# Redesigning a minibinder against a DUF1540 protein

The target was a DUF1540 domain-containing protein from Actinomycetes.

Target sequence: MQLPVISECAAESCAYNNDHTCHAVAITVGDLSDPVCETFMSADMEGGEPSVTGRVGACKMADCRHNTGLECHAPSITVGYERESVDCLTYAQA

Starting minibinder sequence: QSKREREVEEFVQELKDKYVKEGESPEETRLLVIRDAFKKRALKGDLNQEMAKLLNEVIKKIV

This is the structural model for those sequences.
Amino acid sequence: MQLPVISECAAESCAYNNDHTCHAVAITVGDLSDPVCETFMSADMEGGEPSVTGRVGACKMADCRHNTGLECHAPSITVGYERESVDCLTYAQA
Amino acid sequence: QSKREREVEEFVQELKDKYVKEGESPEETRLLVIRDAFKKRALKGDLNQEMAKLLNEVIKKIV
Repeated sequence: MQLPVISECAAESCAYNNDHTCHAVAITVGDLSDPVCETFMSADMEGGEPSVTGRVGACKMADCRHNTGLECHAPSITVGYERESVDCLTYAQA
Repeated sequence: QSKREREVEEFVQELKDKYVKEGESPEETRLLVIRDAFKKRALKGDLNQEMAKLLNEVIKKIV
């Protein structure tokens, strides 16, 4: 089984973001009813693993067409600003 | 090191050891450990931001 990569992240204020690449080991998507990147961290210092591109560890958005058993099965996802939060932009209600 | 951190480290180490014993490559082991650790917590309803951060740090360290 393959975990989707974060192919691009526009949230440049995130500690895991470097040059639109996510360097977290994995992210969690979803908070209540919002497909937010729950792993987002606004910080002055860089985090994560420089040689790693982040993957979706779990997705709590059970109503997303890509979600089966809290796993994302999209080929990849993008993350960016949506209104006032950093969201999975690939989210699509089934 | 807190009790919660130690328990998470032991769990991640057990997952790693399982897949290594099954003969998975290092790269596949890492992906399988990520999937199992995050999915298990999400299904239990205890994958909050702090737990996800701890999983990231532990997997980075051990796997």

All structures and binding effects described here were computed, not observed.

## 1. Gln49Tyr, Ala52Ser, Asn56Tyr

With Gln49Tyr, Ala52Ser and Asn56Tyr in helix 3, the binder's predicted grip was far looser, and the starting design remained the parent. Gln49 had hydrogen-bonded to the target backbone at Glu38, and Asn56 at Val25 and Ala26, while Ala52 had grazed target Thr28. The candidate could not be placed reliably. Losing backbone bonds was a plausible cause, but no swap could be singled out.

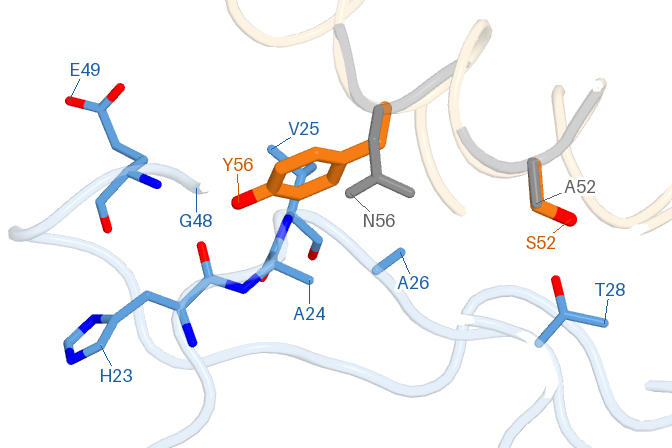
Asn56Tyr and Ala52Ser overlaid on the parent's pose (old side chains gray, new orange), with target Val25, Ala26 and Thr28 in blue. Dashes in these pictures mark polar contacts in a single prediction; the discussion ignores those that don't recur across predictions.

## 2. Arg30Phe, Phe38Leu, Ala42Leu

Arg30Phe, Phe38Leu and Ala42Leu in helix 2 made predicted binding much weaker and were dropped. Phe38 had rested against target Ala26 and Gly57, Ala42 had met target Leu70, and Arg30 had brushed target Val52. No dependable binding geometry emerged, so disrupted packing was only a possible explanation.

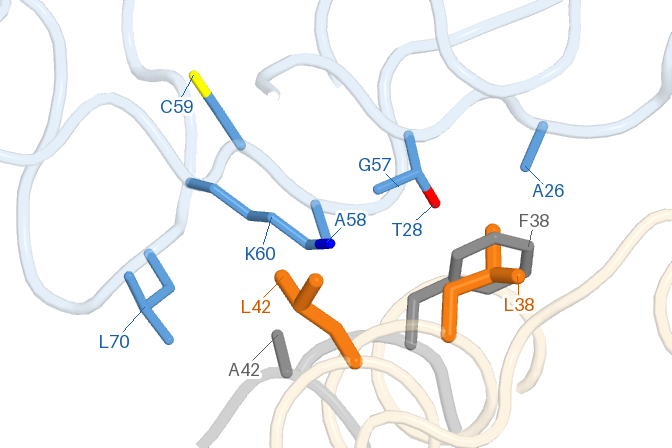
Phe38Leu and Ala42Leu with target Ala26, Gly57 and Leu70.

## 3. Val20Ile

With Val20Ile, recognition of the target was expected to continue essentially unaltered, and the parent stayed. Neither side chain made lasting target contact from this helix 1 position. Elsewhere, binder Glu28 gained packing with target Met1 and binder Arg30 a salt bridge to target Glu49, without evident benefit.

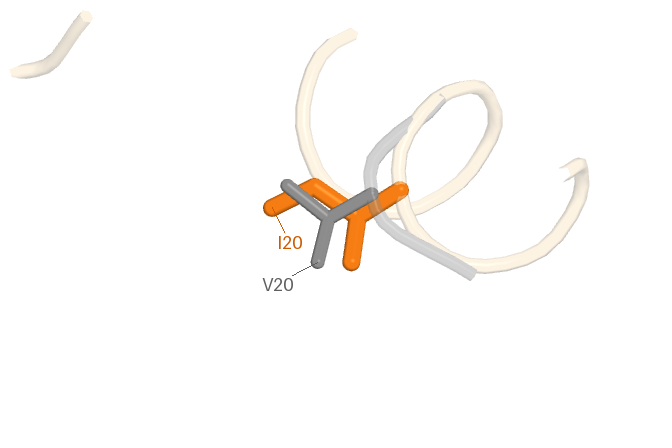
Val20Ile, with no target residue near enough to draw.

## 4. Arg35Met, Lys39Gln, Lys60Glu

The computed effect of Arg35Met, Lys39Gln and Lys60Glu was strongly unfavorable for binding, and none was kept. Arg35 had lain against target Met1, Leu3 and Glu71, Lys39 had formed a salt bridge with that glutamate, and binder Lys60 had hydrogen-bonded to the backbone of target Gly48. The candidate's placement was uncertain. Removing positive charge near an acidic target residue may have contributed.

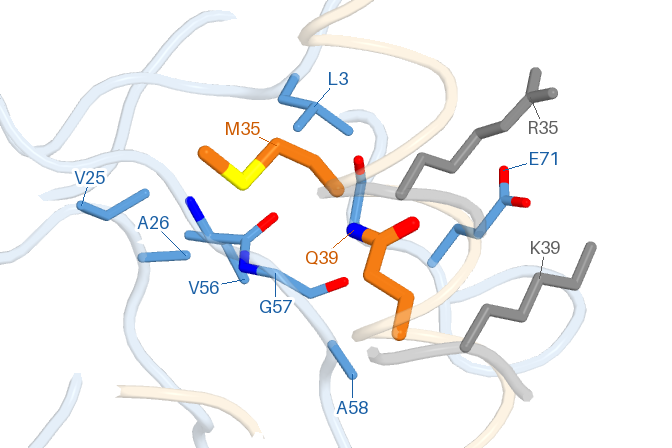
Arg35Met and Lys39Gln overlaid on the parent's pose, with target Leu3 and Glu71.

## 5. Lys60Leu

The Lys60Leu candidate's modelled grip was tighter, and it became the parent. This helix 3 position traded its hydrogen bond to the backbone of target Gly48 for packing against target Val25 and Glu49, while binder Ala42 lost contact with target Leu70. Covering the nonpolar valine was apparently worth more than the polar bond.

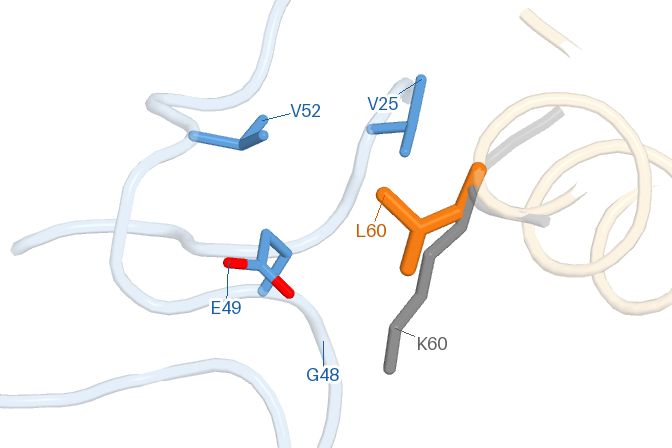
Lys60Leu with target Val25, Gly48 and Glu49.

## 6. Leu60Asp

Leu60Asp made predicted binding weaker, so leucine stayed. Aspartate still reached target Val25, but set a negative charge beside target Glu49, where leucine had packed. Charge repulsion and poorer nonpolar coverage were the likely costs.

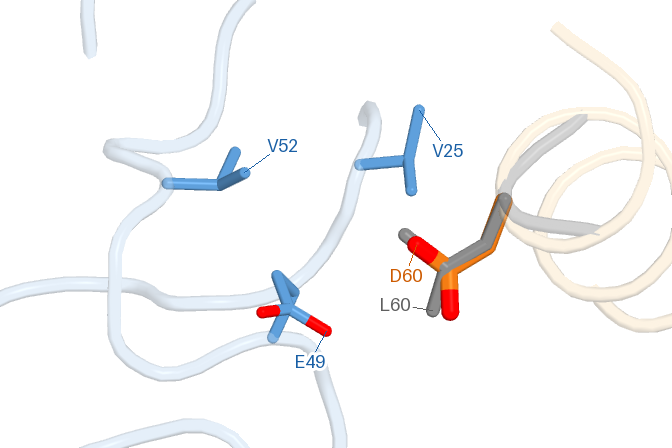
Leu60Asp with target Val25, Glu49 and Val52.

## 7. Leu43Glu

With Leu43Glu, recognition was predicted to remain about the same, and the swap was not adopted. Leucine in helix 2 had leaned on target Leu70, whereas glutamate hardly reached it. This particular hydrophobic contact therefore seemed to contribute little.

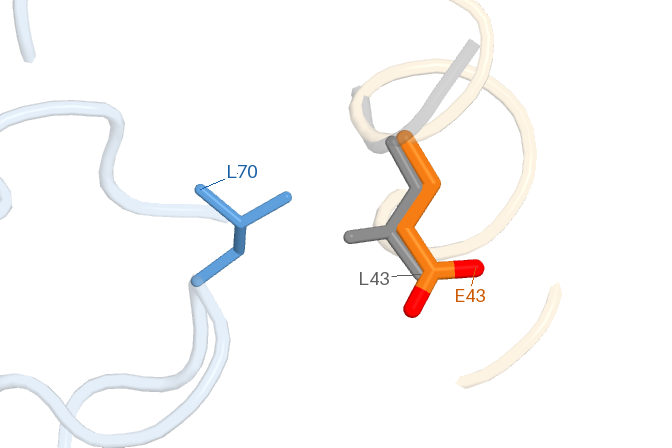
Leu43Glu with target Leu70.

## 8. Leu32Val

The computed effect of Leu32Val was neutral for binding, leaving the parent unchanged. Both side chains packed against target Met1 from helix 2, suggesting that the shorter nonpolar residue was enough for this contact.

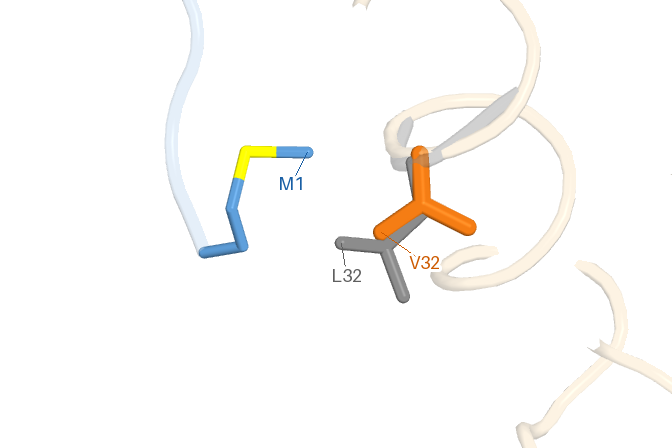
Leu32Val with target Met1.

## 9. Glu28Gln, Arg30Phe, Leu47Gln

The candidate carrying Glu28Gln, Arg30Phe and Leu47Gln had a far looser predicted grip and was set aside. Glu28 and Arg30 had only skimmed target Met1 and Val52, respectively. Leu47, in a binder loop, had packed against target Thr28 and made a backbone hydrogen bond to target Lys60. No trustworthy arrangement was found. Arg30Phe had also appeared in candidate 2, but neither combination isolated it.

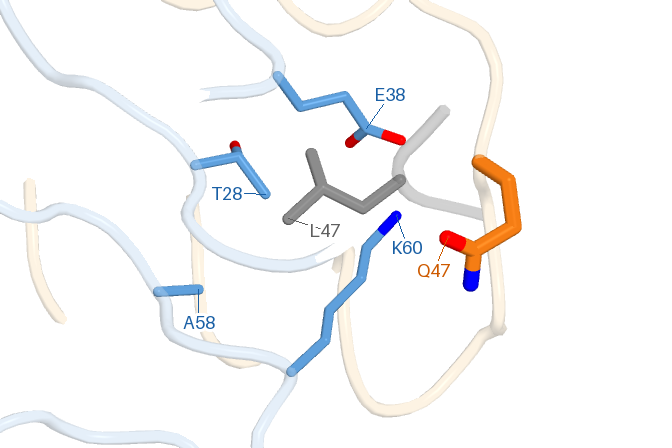
Leu47Gln overlaid on the parent's pose, with target Thr28, Glu38 and Lys60.

## 10. Gln49Tyr

Gln49Tyr made predicted binding no different to speak of, and glutamine stayed. It had packed against target Glu38 and hydrogen-bonded to the target backbone at Glu38 and Phe40, while tyrosine merely brushed the target from Glu38 to Met41. Those bonds appeared dispensable, which pointed to Ala52Ser, Asn56Tyr or the combination as the trouble in candidate 1.

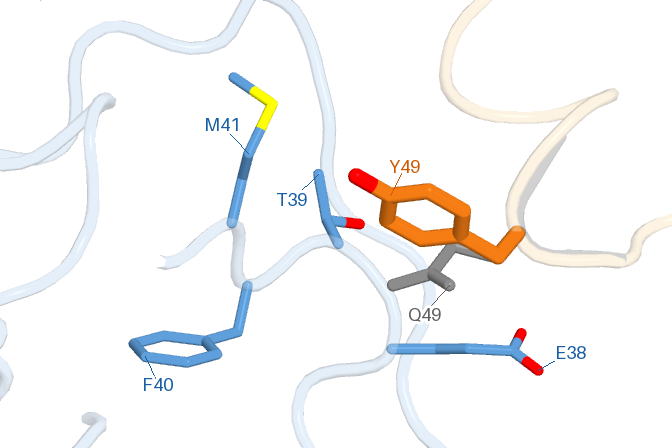
Gln49Tyr with target Glu38, Thr39, Phe40 and Met41.

## 11. Ala52Asn

With Ala52Asn, recognition was expected to improve, and this candidate became the parent. Alanine had scarcely reached target Thr28. Asparagine hydrogen-bonded to target Thr28 and Thr39 and packed against the latter. Its amide, both a donor and an acceptor, probably suited the threonine hydroxyls.

Elsewhere, binder Lys39 exchanged packing against target Glu71 for target Leu70 and gained a bond to the backbone of target Gly69. Binder Leu47 added packing with target Lys60, and binder Gln49 lost its bond to target Glu38.

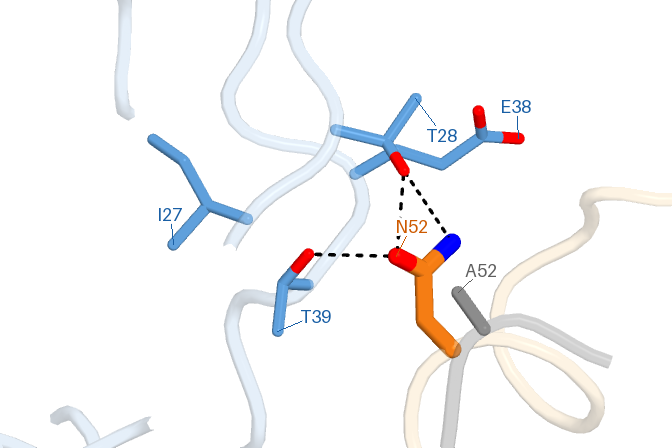
Ala52Asn with target Thr28, Glu38 and Thr39.

## 12. Leu47Phe

The modelled effect of Leu47Phe was unfavorable for binding, and leucine was retained. Phenylalanine kept contact with target Thr28 but lost both the packing and the backbone hydrogen bond with target Lys60, perhaps because the larger ring displaced the binder loop. New contacts from binder Ala42 to target Lys60 and from binder Asn52 to the backbone of target Glu38 evidently did not compensate.

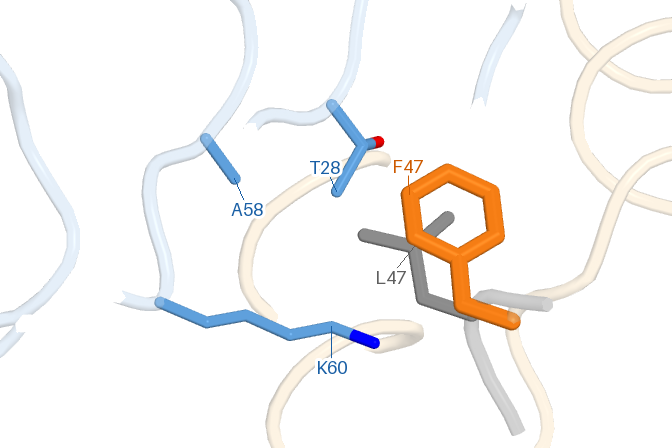
Leu47Phe with target Thr28, Ala58 and Lys60.

## 13. Phe38Asn

Phe38Asn made predicted binding far weaker and was discarded. The ring had covered target Ala26 and Gly57, and without it the binder could not be positioned with confidence. Such small residues leave room for a broad hydrophobic side chain near the backbone, a space that short, polar asparagine presumably could not fill.

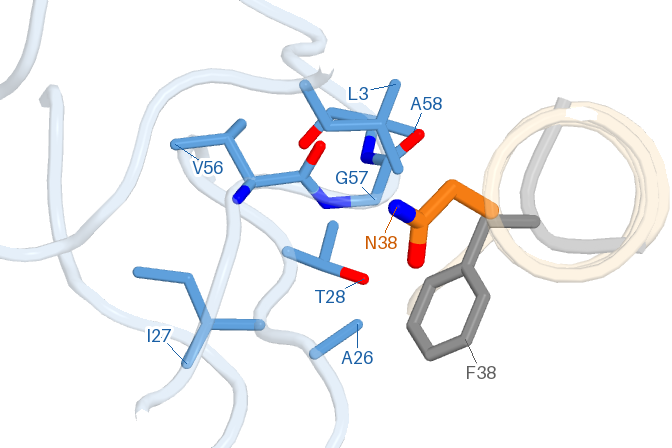
Phe38Asn overlaid on the parent's pose, with target Ala26, Ile27 and Gly57.

## 14. Glu27Ser, Leu31Lys, Asn52Gln

With Glu27Ser, Leu31Lys and Asn52Gln, recognition was predicted to deteriorate sharply, so the parent stood. Glu27 had made no persistent contact, Leu31 had nestled against target Met1, Leu3 and Arg55, and Asn52 had bonded to target Thr28 and Thr39. No reliable complex was obtained. Lysine might have repelled the target arginine, or the longer glutamine might have overshot the threonines.

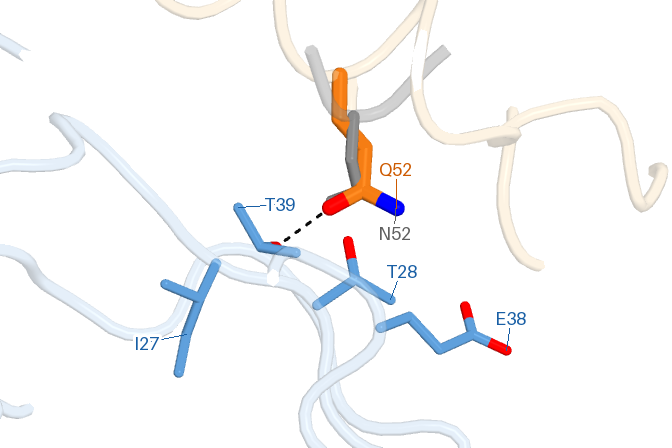
Asn52Gln with target Thr28, Glu38 and Thr39.

## 15. Leu32Thr, Phe38Tyr, Gln49Thr

The computed effect of Leu32Thr, Phe38Tyr and Gln49Thr was highly unfavorable for binding, and the swaps were dropped. Position 32 lost target Met1, as did binder Glu28 and Leu31. Tyr38 still covered target Ala26 and Gly57, while Thr49 lacked the bond to the backbone of target Phe40 and only grazed target Glu38.

Binder Glu27 gained a salt bridge to target Arg55, and binder Arg30 and Ile34 gained packing with target Val25 and Ala26, respectively. Releasing the methionine or burying the tyrosine hydroxyl could have hurt, but the contacts did not settle the cause.

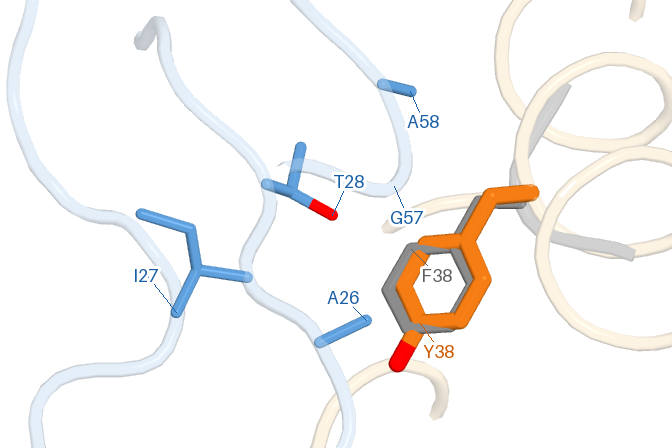
Phe38Tyr with target Ala26, Ile27 and Gly57.

## 16. Thr29Ile, Lys40Tyr, Leu60Ile

The candidate with Thr29Ile, Lys40Tyr and Leu60Ile had a tighter predicted grip and became the parent. Positions 29 and 40 in helix 2 made no sustained target contact before or after, and Ile60 met target Val25, Gly48 and Glu49 as leucine had.

Elsewhere, binder Arg30 gained a salt bridge to target Glu49, binder Ile34 packed against target Ala26, and binder Asn52 bonded to the backbone of target Thr28. The helices may have seated better, but no individual swap could be credited.

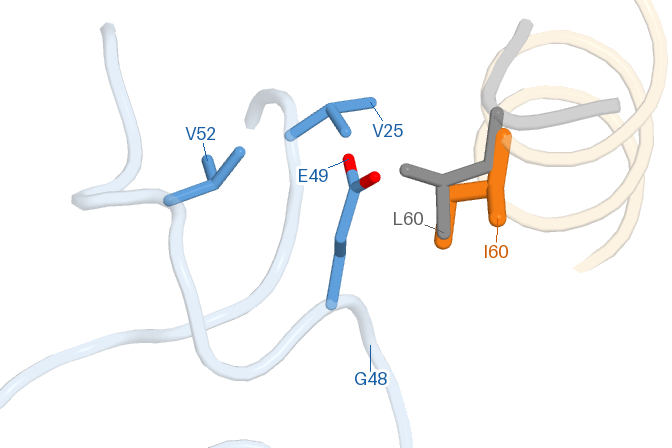
Leu60Ile with target Val25, Gly48 and Glu49.

## The final design

Candidate 16 was the best overall, with far better predicted binding than the start. It carried Thr29Ile, Lys40Tyr, Ala52Asn and Lys60Ile, the last by way of leucine.

Final sequence: QSKREREVEEFVQELKDKYVKEGESPEEIRLLVIRDAFKYRALKGDLNQEMNKLLNEVIIKIV

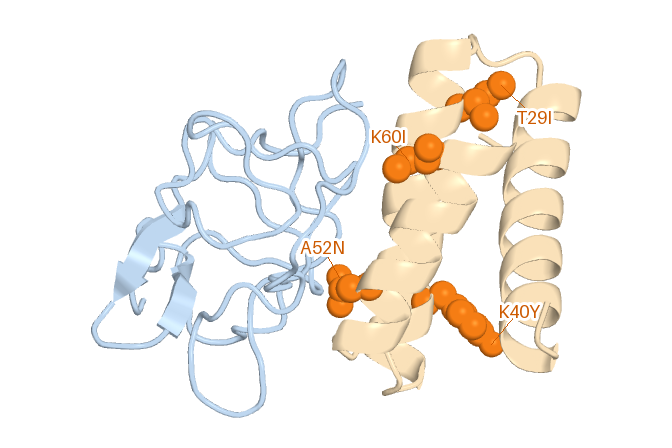
The final complex, with the target pale blue, the binder pale orange and side chains that differ from the start as orange spheres.

## What this target wants from a binder

The predictions favored a binder that laid helices 2 and 3 across the target's loops, combining nonpolar packing with well-placed hydrogen bonds. Single swaps gave the clearest support to phenylalanine at binder position 38 over target Ala26 and Gly57, leucine at 47 against target Thr28 and Lys60, and asparagine at 52 bonding to target Thr28 and Thr39. Binder position 60 favored a branched nonpolar side chain beside target Val25, either leucine or, in the final combination, isoleucine.

The final model also had binder Leu31 against target Met1 and Arg55, binder Lys39 paired with target Glu71, and binder Asn56 bonded to the target backbone at Val25 and Ala26. These looked worth preserving, although they were only changed alongside other residues. Binder positions 20, 32, 43 and 49 tolerated the single swaps tried.

The predictions disfavored a small polar residue at binder position 38, an aromatic ring at 47, and a negative charge at 60 next to target Glu49.